# Nanobody variants against a bacterial BolA protein

The target is a bacterial transcriptional regulator of the BolA family. The site in question combines a helical surface with the exposed edge of a small β-sheet.

Target sequence: MNAIVDQVKETIENALPGATVHVLDPMNDGQHLQAFVISPVFEGVMLIKQHQMVMKPLKEAMAQAVHALGLKTFTPQKWNEEKSKYGF

Starting binder, a nanobody of 120 residues: QWQLVESGGGLVQAGGSLRLSCTASGFTSSTADVGWYRQTAGNEREWVALIDSDGTTRYADSVKGRFTISRDNAKNTVYLQMNSLKPEDTAVYYCTASFLTPDFWWSTYWGQGTPVTVSS

Structure prediction before any mutation:
């Protein structure tokens, strides 16, 4: 279970250098992952495009796992405003 | 209510063809990534194919050259054309759709599955 979490995190970090990446498996089953990705590269980018920037490398590297992942993206400012909603 | 409905499964001889359909209701699939997975009893689901919202297609190595995924936006439907079928392709085939929901999660939804049996 931790292996899939680490792989998702590492894949995103490699694709988006400098991003802060949190990957959670609250069900501890490797099938209901939640990823939070924070980066200044999202500033001025439409939300759908932000998600696609993260999902594209995951689809290339980890196609088997993408169905298990819920994703949210944030600019650093928006993350600071909202992170407490998710326990951060 | 969002739904995905698969159809087109059945029994076919090896070397034959089937076309699976995945029709979305309650949302427009043109902005979604749509995929096909398959599962045999006692095994994990295996990824088969994916078409993303810009039309880019991807295939598992085991099906490349035999399976084609396509999208008909007018019918809100994605197809999986399966040619040169082998007994190893026997599985329940599931359609998935991934898209940005109104609560700003990118999330994945599954159809009910359509069984495919390829006899030798």
């Amino acid at each position: 279970m931790n292996a899939i979490v680490d792989q998702v995190k590492e894949t995103i970090e490699n694709a988006l250098p400098g991003a802060t990446v949190h990957v959670l498996d609250p069900m501890n089953d490797g099938q209901h992952l939640q990823a939070f990705v924070i980066s200044p590269v999202f500033e001025g980018v439409m939300l759908i495009k932000q998600h696609q920037m993260v999902m594209k490398p995951l689809k290339e590297a980890m196609a088997q796992a993408v169905h298990a992942l819920g994703l949210k993206t944030f600019t650093p400012q928006k993350w600071n405003e909202e992170k407490s909603k998710y326990g951060f | 209510q969002w739904q995905l409905v698969e159809s087109g499964g059945g029994l076919v001889q090896a070397g034959g063809s089937l076309r699976l359909s995945c029709t979305a209701s309650g949302f427009t699939s043109s902005t979604a990534d749509v995929g096909w997975y398959r599962q045999t009893a006692g095994n994990e689901r295996e990824w088969v194919a994916l078409i993303d919202s810009d039309g880019t297609t991807r295939y598992a190595d085991s099906v490349k050259g035999r399976f084609t995924i396509s999208r008909d936006n007018a019918k809100n439907t994605v197809y999986l054309q399966m040619n040169s079928l082998k007994p190893e392709d026997t599985a329940v085939y599931y359609c998935t759709a991934s898209f940005l929901t109104p609560d700003f999660w990118w999330s994945t939804y599954w159809g009910q599955g359509t069984p495919v049996t390829v006899s030798s």

Numbering runs sequentially along each chain, not by an antibody scheme. All structures and outcomes here are computed predictions, and none is an experimental measurement. Each round makes swaps in the reference, the best design so far, and they carry forward only if the variant improves on it.

## Round 1: position 33

Swapping aspartate 33 to proline in CDR1 makes binding far less likely, by the model. Asp33 forms a salt bridge with target Lys59, and the variant has no reliable placement on the target. Proline removes the charge and constrains the backbone, and either could be responsible.

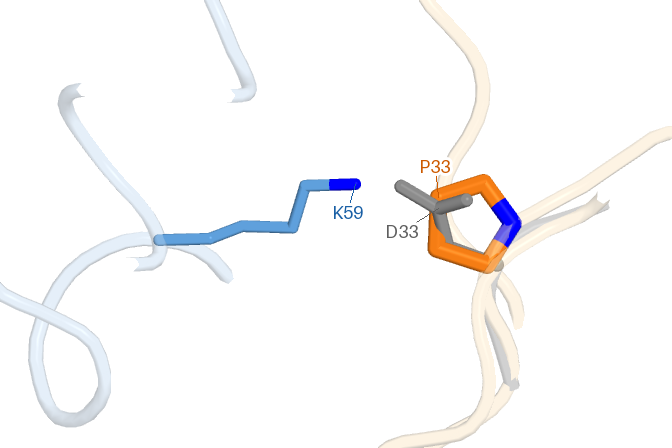
Aspartate 33 (gray) to proline (orange), overlaid on the earlier pose beside target Lys59 (blue). Here and below, any dashes link polar atoms that lie close in one sampled model; some don't hold up in repeat predictions, and the text doesn't count them.

## Round 2: position 106

With tryptophan 106 to threonine in CDR3, the predicted chance of binding is about the same. The indole lies against target Ile48, His51, Met55 and Leu71, whereas threonine offers a hydrogen bond to His51. Both keep the main-chain hydrogen bond with Leu71, which may explain why so much bulk can go.

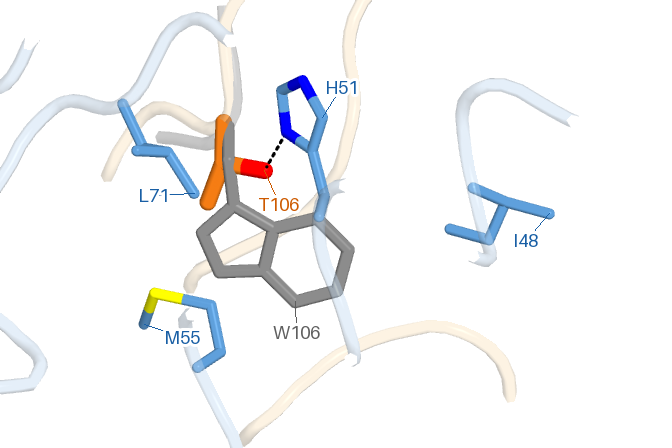
Tryptophan 106 to threonine, with target Ile48, His51, Met55 and Leu71.

## Round 3: position 50

Changing leucine 50 to valine in CDR2 leaves the nanobody less likely to bind, by the model. Leucine rests against target Lys59, whose long aliphatic stem suits a hydrophobic neighbor. Valine may be too short to reach it, though the variant's placement is too uncertain to tell.

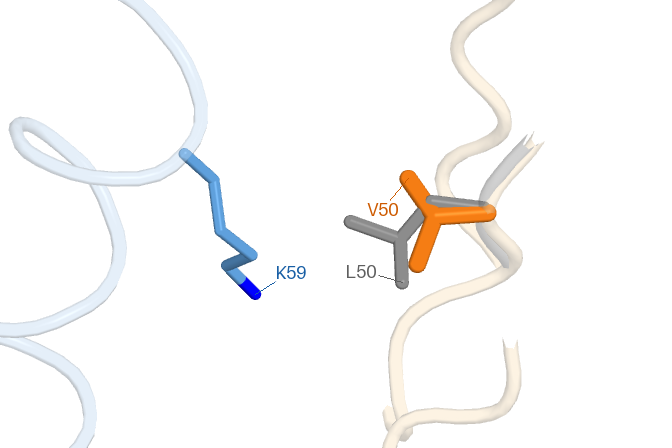
Leucine 50 to valine, overlaid on the earlier pose beside target Lys59.

## Round 4: position 108

The model rates threonine 108 to tyrosine, in CDR3, as much less likely to bind. Threonine sits against target His67, and no dependable complex emerges with tyrosine. A large ring is plausibly awkward to accommodate here.

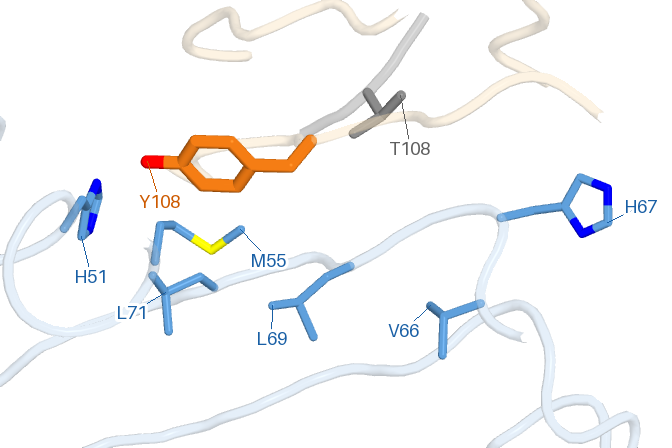
Threonine 108 to tyrosine, with target residues including Val66, His67 and Leu69.

## Round 5: position 108

Threonine 108 to histidine leaves the modelled likelihood of binding essentially unchanged. The nanobody docks differently, however, with His108 against target Met27 and His32 instead of His67. The tie therefore says little about how histidine fits the original site.

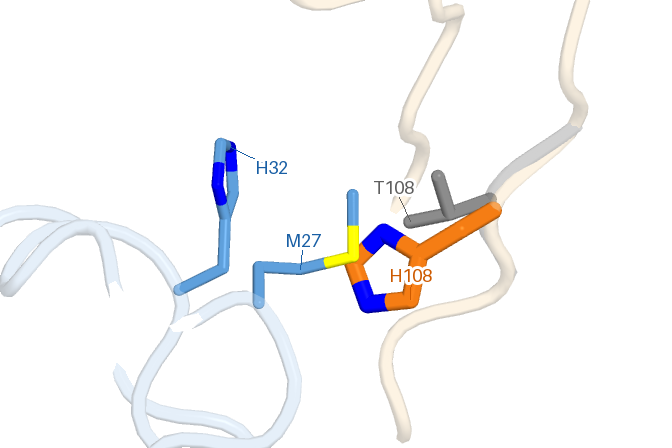
Threonine 108 to histidine near target Met27 and His32, with the old binder overlaid on the new pose.

## Round 6: positions 58 and 100

Together, arginine 58 to asparagine and leucine 100 to tyrosine sharply lower the predicted chance of binding. In the reference, Arg58 pairs with target Glu60, and Leu100 nestles against target Leu47, Ile48 and His51. The variant cannot be placed with confidence, and the two swaps' effects cannot be separated.

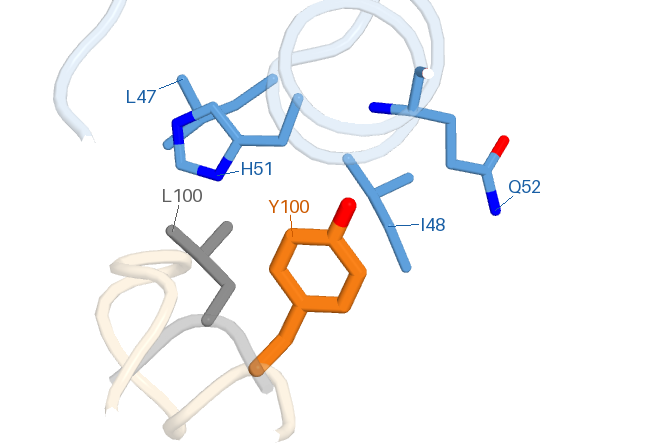
Leucine 100 to tyrosine, with target Leu47, Ile48, His51 and Gln52.

## Round 7: position 58

Arginine 58 to glycine in CDR2 is less likely to bind, by the model. The swap removes a positive charge close to target Lys59, but also the salt bridge to Glu60, and the docking becomes uncertain. Presumably this position needs a side chain that reaches the target.

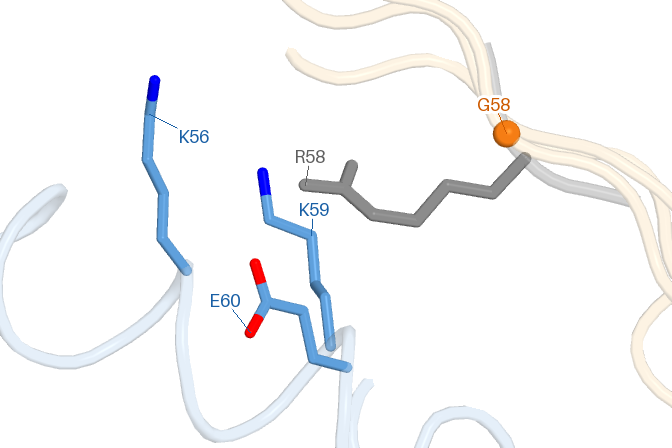
Arginine 58 to glycine, with target Lys56, Lys59 and Glu60.

## Round 8: positions 33 and 58

Binding is predicted to be far less likely when aspartate 33 to glutamate accompanies arginine 58 to tyrosine. The original residues form salt bridges with target Lys59 and Glu60, respectively. One swap lengthens an acid and the other removes a charge, but without a trustworthy complex neither can be singled out.

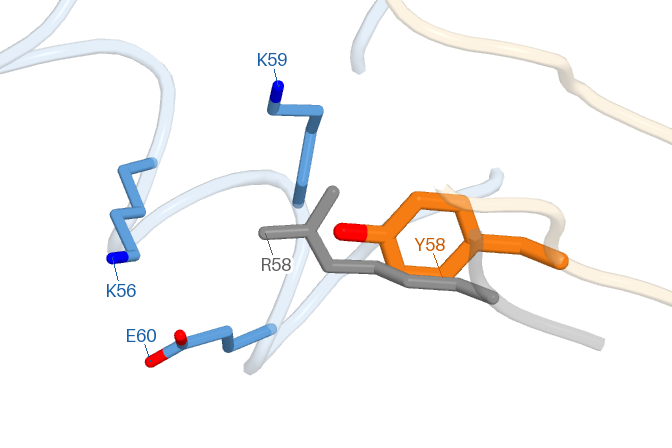
Arginine 58 to tyrosine, with target Lys56, Lys59 and Glu60.

## Round 9: position 104

Phenylalanine 104 to glycine in CDR3 makes the nanobody more likely to bind, by the model. The ring's contact with target Leu47 gives way to a hydrogen bond from the glycine backbone to target His51, while some framework hydrogen bonds to target Ala63 and Gln64 disappear. Glycine's flexibility may let the loop settle more comfortably. This variant replaces the start as the reference.

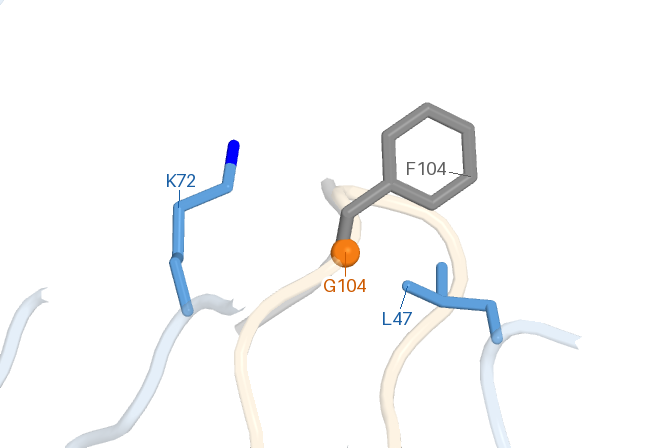
Phenylalanine 104 to glycine, with target Leu47 and Lys72.

## Round 10: position 58

On its own, arginine 58 to tyrosine raises the predicted likelihood of binding. The salt bridge to target Glu60 goes, but the ring lies across Lys59, Glu60 and Ala63, and this broader packing seems to repay the loss. That casts suspicion on the binder's Glu33 in round 8, although position 104 also differed there. Tyr58 joins Gly104 in the reference.

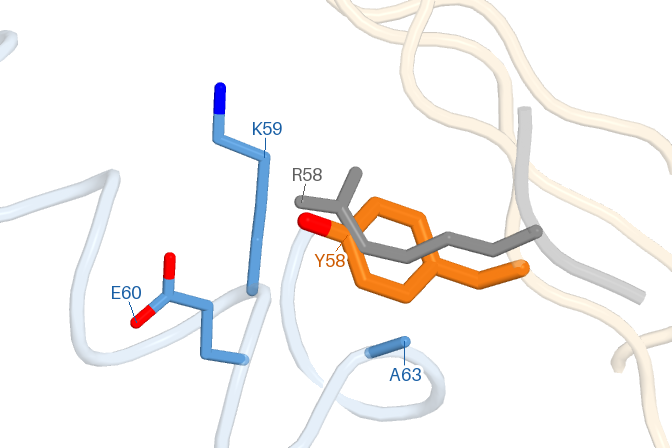
Arginine 58 to tyrosine, with target Lys59, Glu60 and Ala63.

## Round 11: position 105

After tryptophan 105 to lysine in CDR3, the model finds binding much less likely. The indole covers Gln34, Phe36, Gly70, Leu71 and Lys72 on the target's sheet, and the variant finds no convincing pose. Lysine lacks that flat surface and may also be repelled by Lys72.

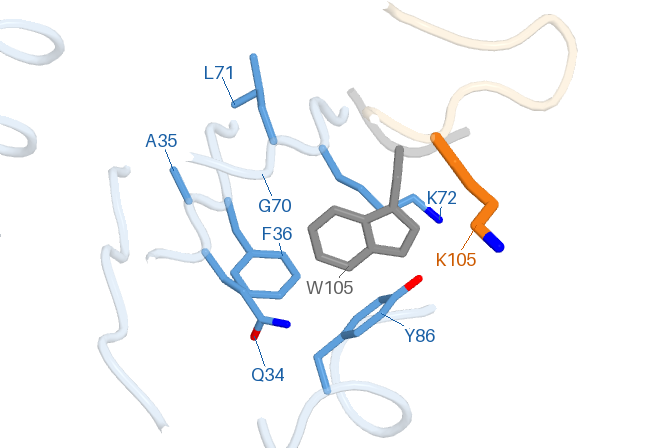
Tryptophan 105 to lysine, overlaid on the earlier pose near target Gln34, Phe36 and Lys72.

## Round 12: position 108

Threonine 108 to leucine lowers the computed chance of binding. Both residues touch target His67, but in this reference the threonine also hydrogen-bonds to its backbone. Leucine's side chain cannot, which suggests that a compact polar group suits the spot.

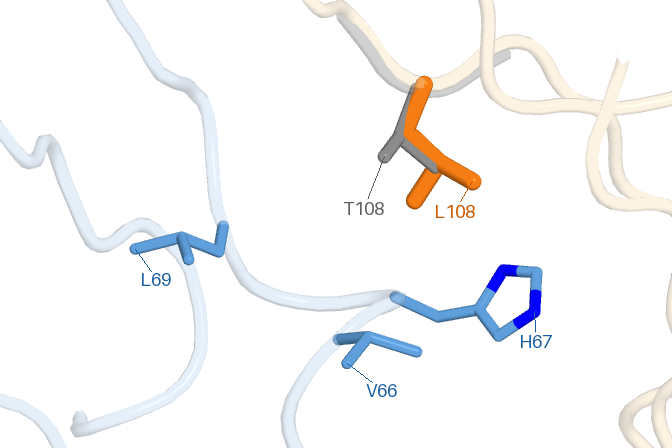
Threonine 108 to leucine, with target Val66, His67 and Leu69.

## Round 13: position 52

A variant carrying aspartate 52 to threonine in CDR2 is less likely to bind, by the model. Threonine still touches target Lys59 but loses aspartate's salt bridge to it, so the charge probably matters. Some contacts with target His67 also fall away.

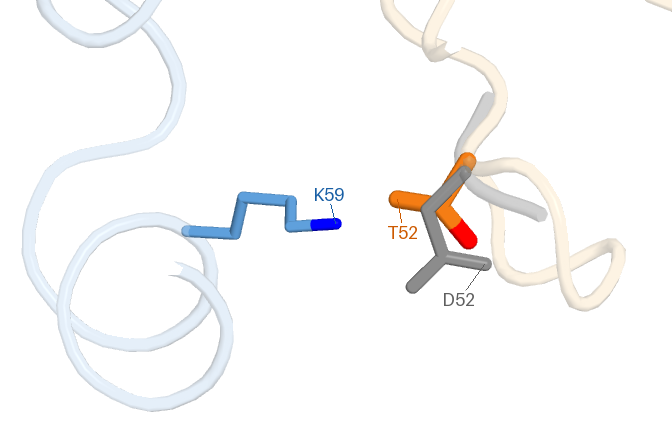
Aspartate 52 to threonine, beside target Lys59.

## Round 14: position 52

Aspartate 52 to glutamine brings a large drop in the predicted likelihood of binding. Again, contact with target Lys59 survives without the salt bridge, and this time the nanobody shifts on the target. Glutamine's extra length may compound the loss of charge.

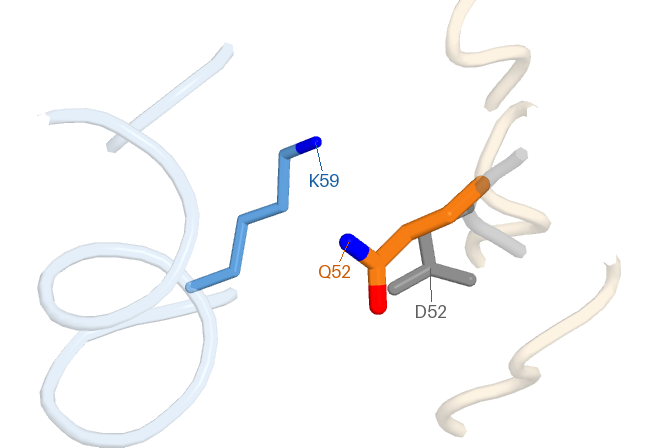
Aspartate 52 to glutamine, beside target Lys59.

## Round 15: positions 58 and 108

Pairing tyrosine 58 to phenylalanine with threonine 108 to asparagine leaves binding about as likely as before, by the model. Phenylalanine keeps the packing against target Lys59 and Ala63, though not Glu60, and asparagine hydrogen-bonds to the backbone of target His67 and Leu69. Each appears to preserve its predecessor's role, although opposing effects could be cancelling. Neither is kept.

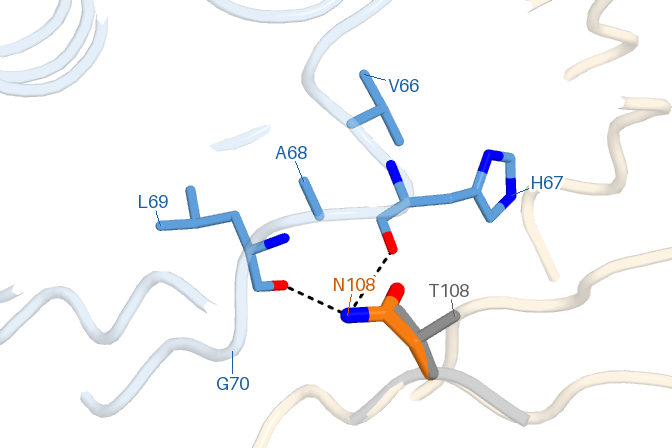
Threonine 108 to asparagine, with target Val66 through Gly70.

## Round 16: positions 97 and 105

Alanine 97 to glutamine plus tryptophan 105 to serine is predicted to be far less likely to bind. Ala97 only grazes target His67, and glutamine makes no lasting contact. Serine hydrogen-bonds to target Lys72 but gives up the indole's coverage of the sheet. That loss is a plausible cause, given round 11, but Gln97 may contribute.

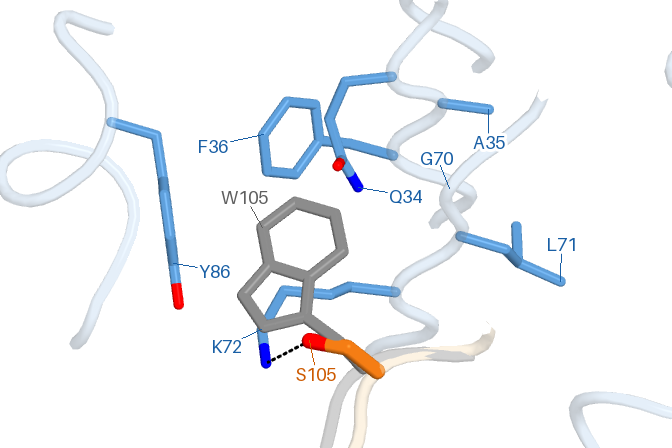
Tryptophan 105 to serine, with target residues including Gln34, Phe36 and Lys72.

## Round 17: positions 29 and 107

With serine 29 to phenylalanine and serine 107 to arginine, the nanobody is far more likely to bind, by the model. Neither serine holds a steady contact with the target, nor does Phe29, and Arg107 merely brushes target Gln34, Leu69 and Gly70. These contacts do not explain the gain.

Elsewhere, binder Thr31 now meets target Ile48, binder Tyr37 hydrogen-bonds to target His67, and binder Asp54 pairs with target Lys56, while some contacts with target Val66 and His67 are lost. The effect may be indirect, and neither swap can be credited alone. Both enter the reference.

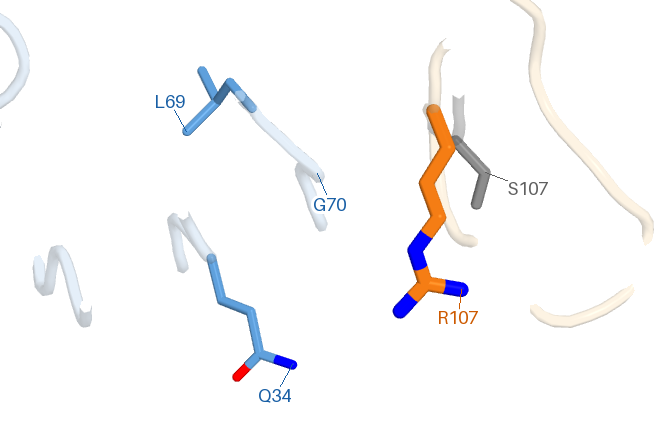
Serine 107 to arginine, with target Gln34, Leu69 and Gly70.

## Round 18: positions 54 and 105

The modelled chance of binding falls steeply with aspartate 54 to glutamine and tryptophan 105 to isoleucine. The pair removes both the charge facing target Lys56 and the aromatic surface over the sheet around target Phe36. No reliable pose remains, and either loss could matter.

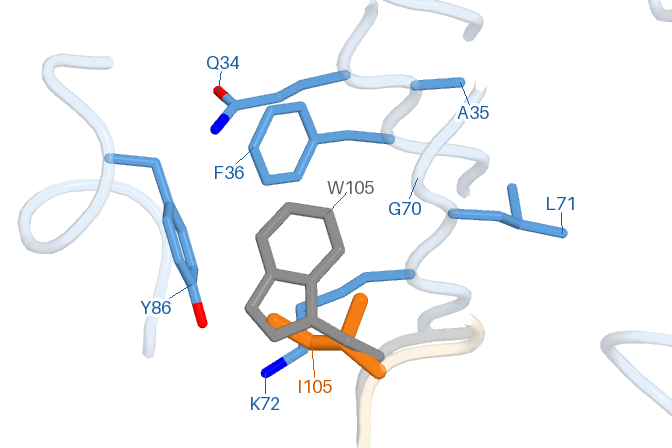
Tryptophan 105 to isoleucine, overlaid on the earlier pose near target Gln34, Phe36 and Lys72.

## Round 19: position 108

In the current reference, threonine 108 to tyrosine again makes binding far less likely, by the model. Tyrosine extends the contact from target His67 to Ala68 and Leu69, but binder Tyr37 loses its hydrogen bond to His67, binder Thr56 its bond to target Lys56, and binder Trp105 its contact with target Gln34. The ring seems to make room for itself at the expense of the wider interface.

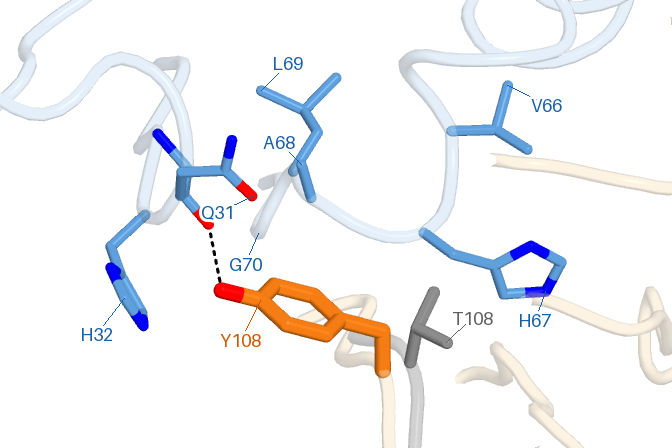
Threonine 108 to tyrosine, with target residues including His67, Ala68 and Leu69.

## What this target wants from a binder

The best design is that of round 17, predicted to be far more likely to bind than the start. It carries serine 29 to phenylalanine, arginine 58 to tyrosine, phenylalanine 104 to glycine and serine 107 to arginine.

Final sequence: QWQLVESGGGLVQAGGSLRLSCTASGFTFSTADVGWYRQTAGNEREWVALIDSDGTTYYADSVKGRFTISRDNAKNTVYLQMNSLKPEDTAVYYCTASFLTPDGWWRTYWGQGTPVTVSS

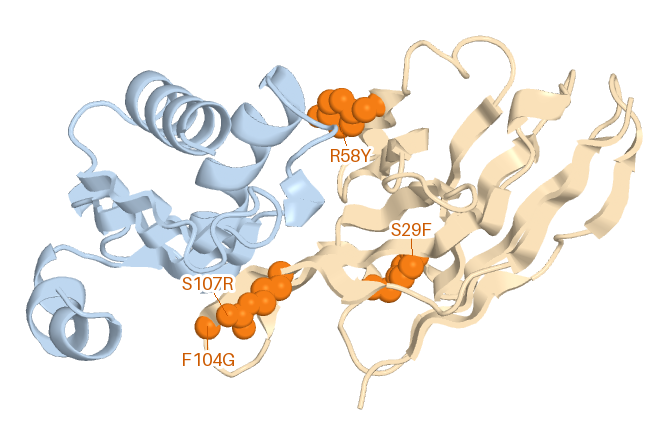
The final complex, with the target pale blue, the binder pale orange and side chains that differ from the start as orange spheres.

Along the target's helical surface, the predictions favor surrounding Lys59 with short acids at binder positions 33 and 52, a leucine at 50 and an aromatic ring at 58. Over the sheet they favor tryptophan at 105, since every variant without it fares much worse. Neighboring position 106 bonds to target Leu71 through its backbone and tolerates threonine.

The model also prefers glycine to phenylalanine at binder position 104, and a compact polar residue at 108, beside target His67. It favors binder Phe29 and Arg107 as a pair, for reasons that remain unclear. The changes to avoid are proline at 33, loss of the charge at 52, a shorter side chain at 50, glycine at 58, removal of the indole at 105, and leucine or tyrosine at 108.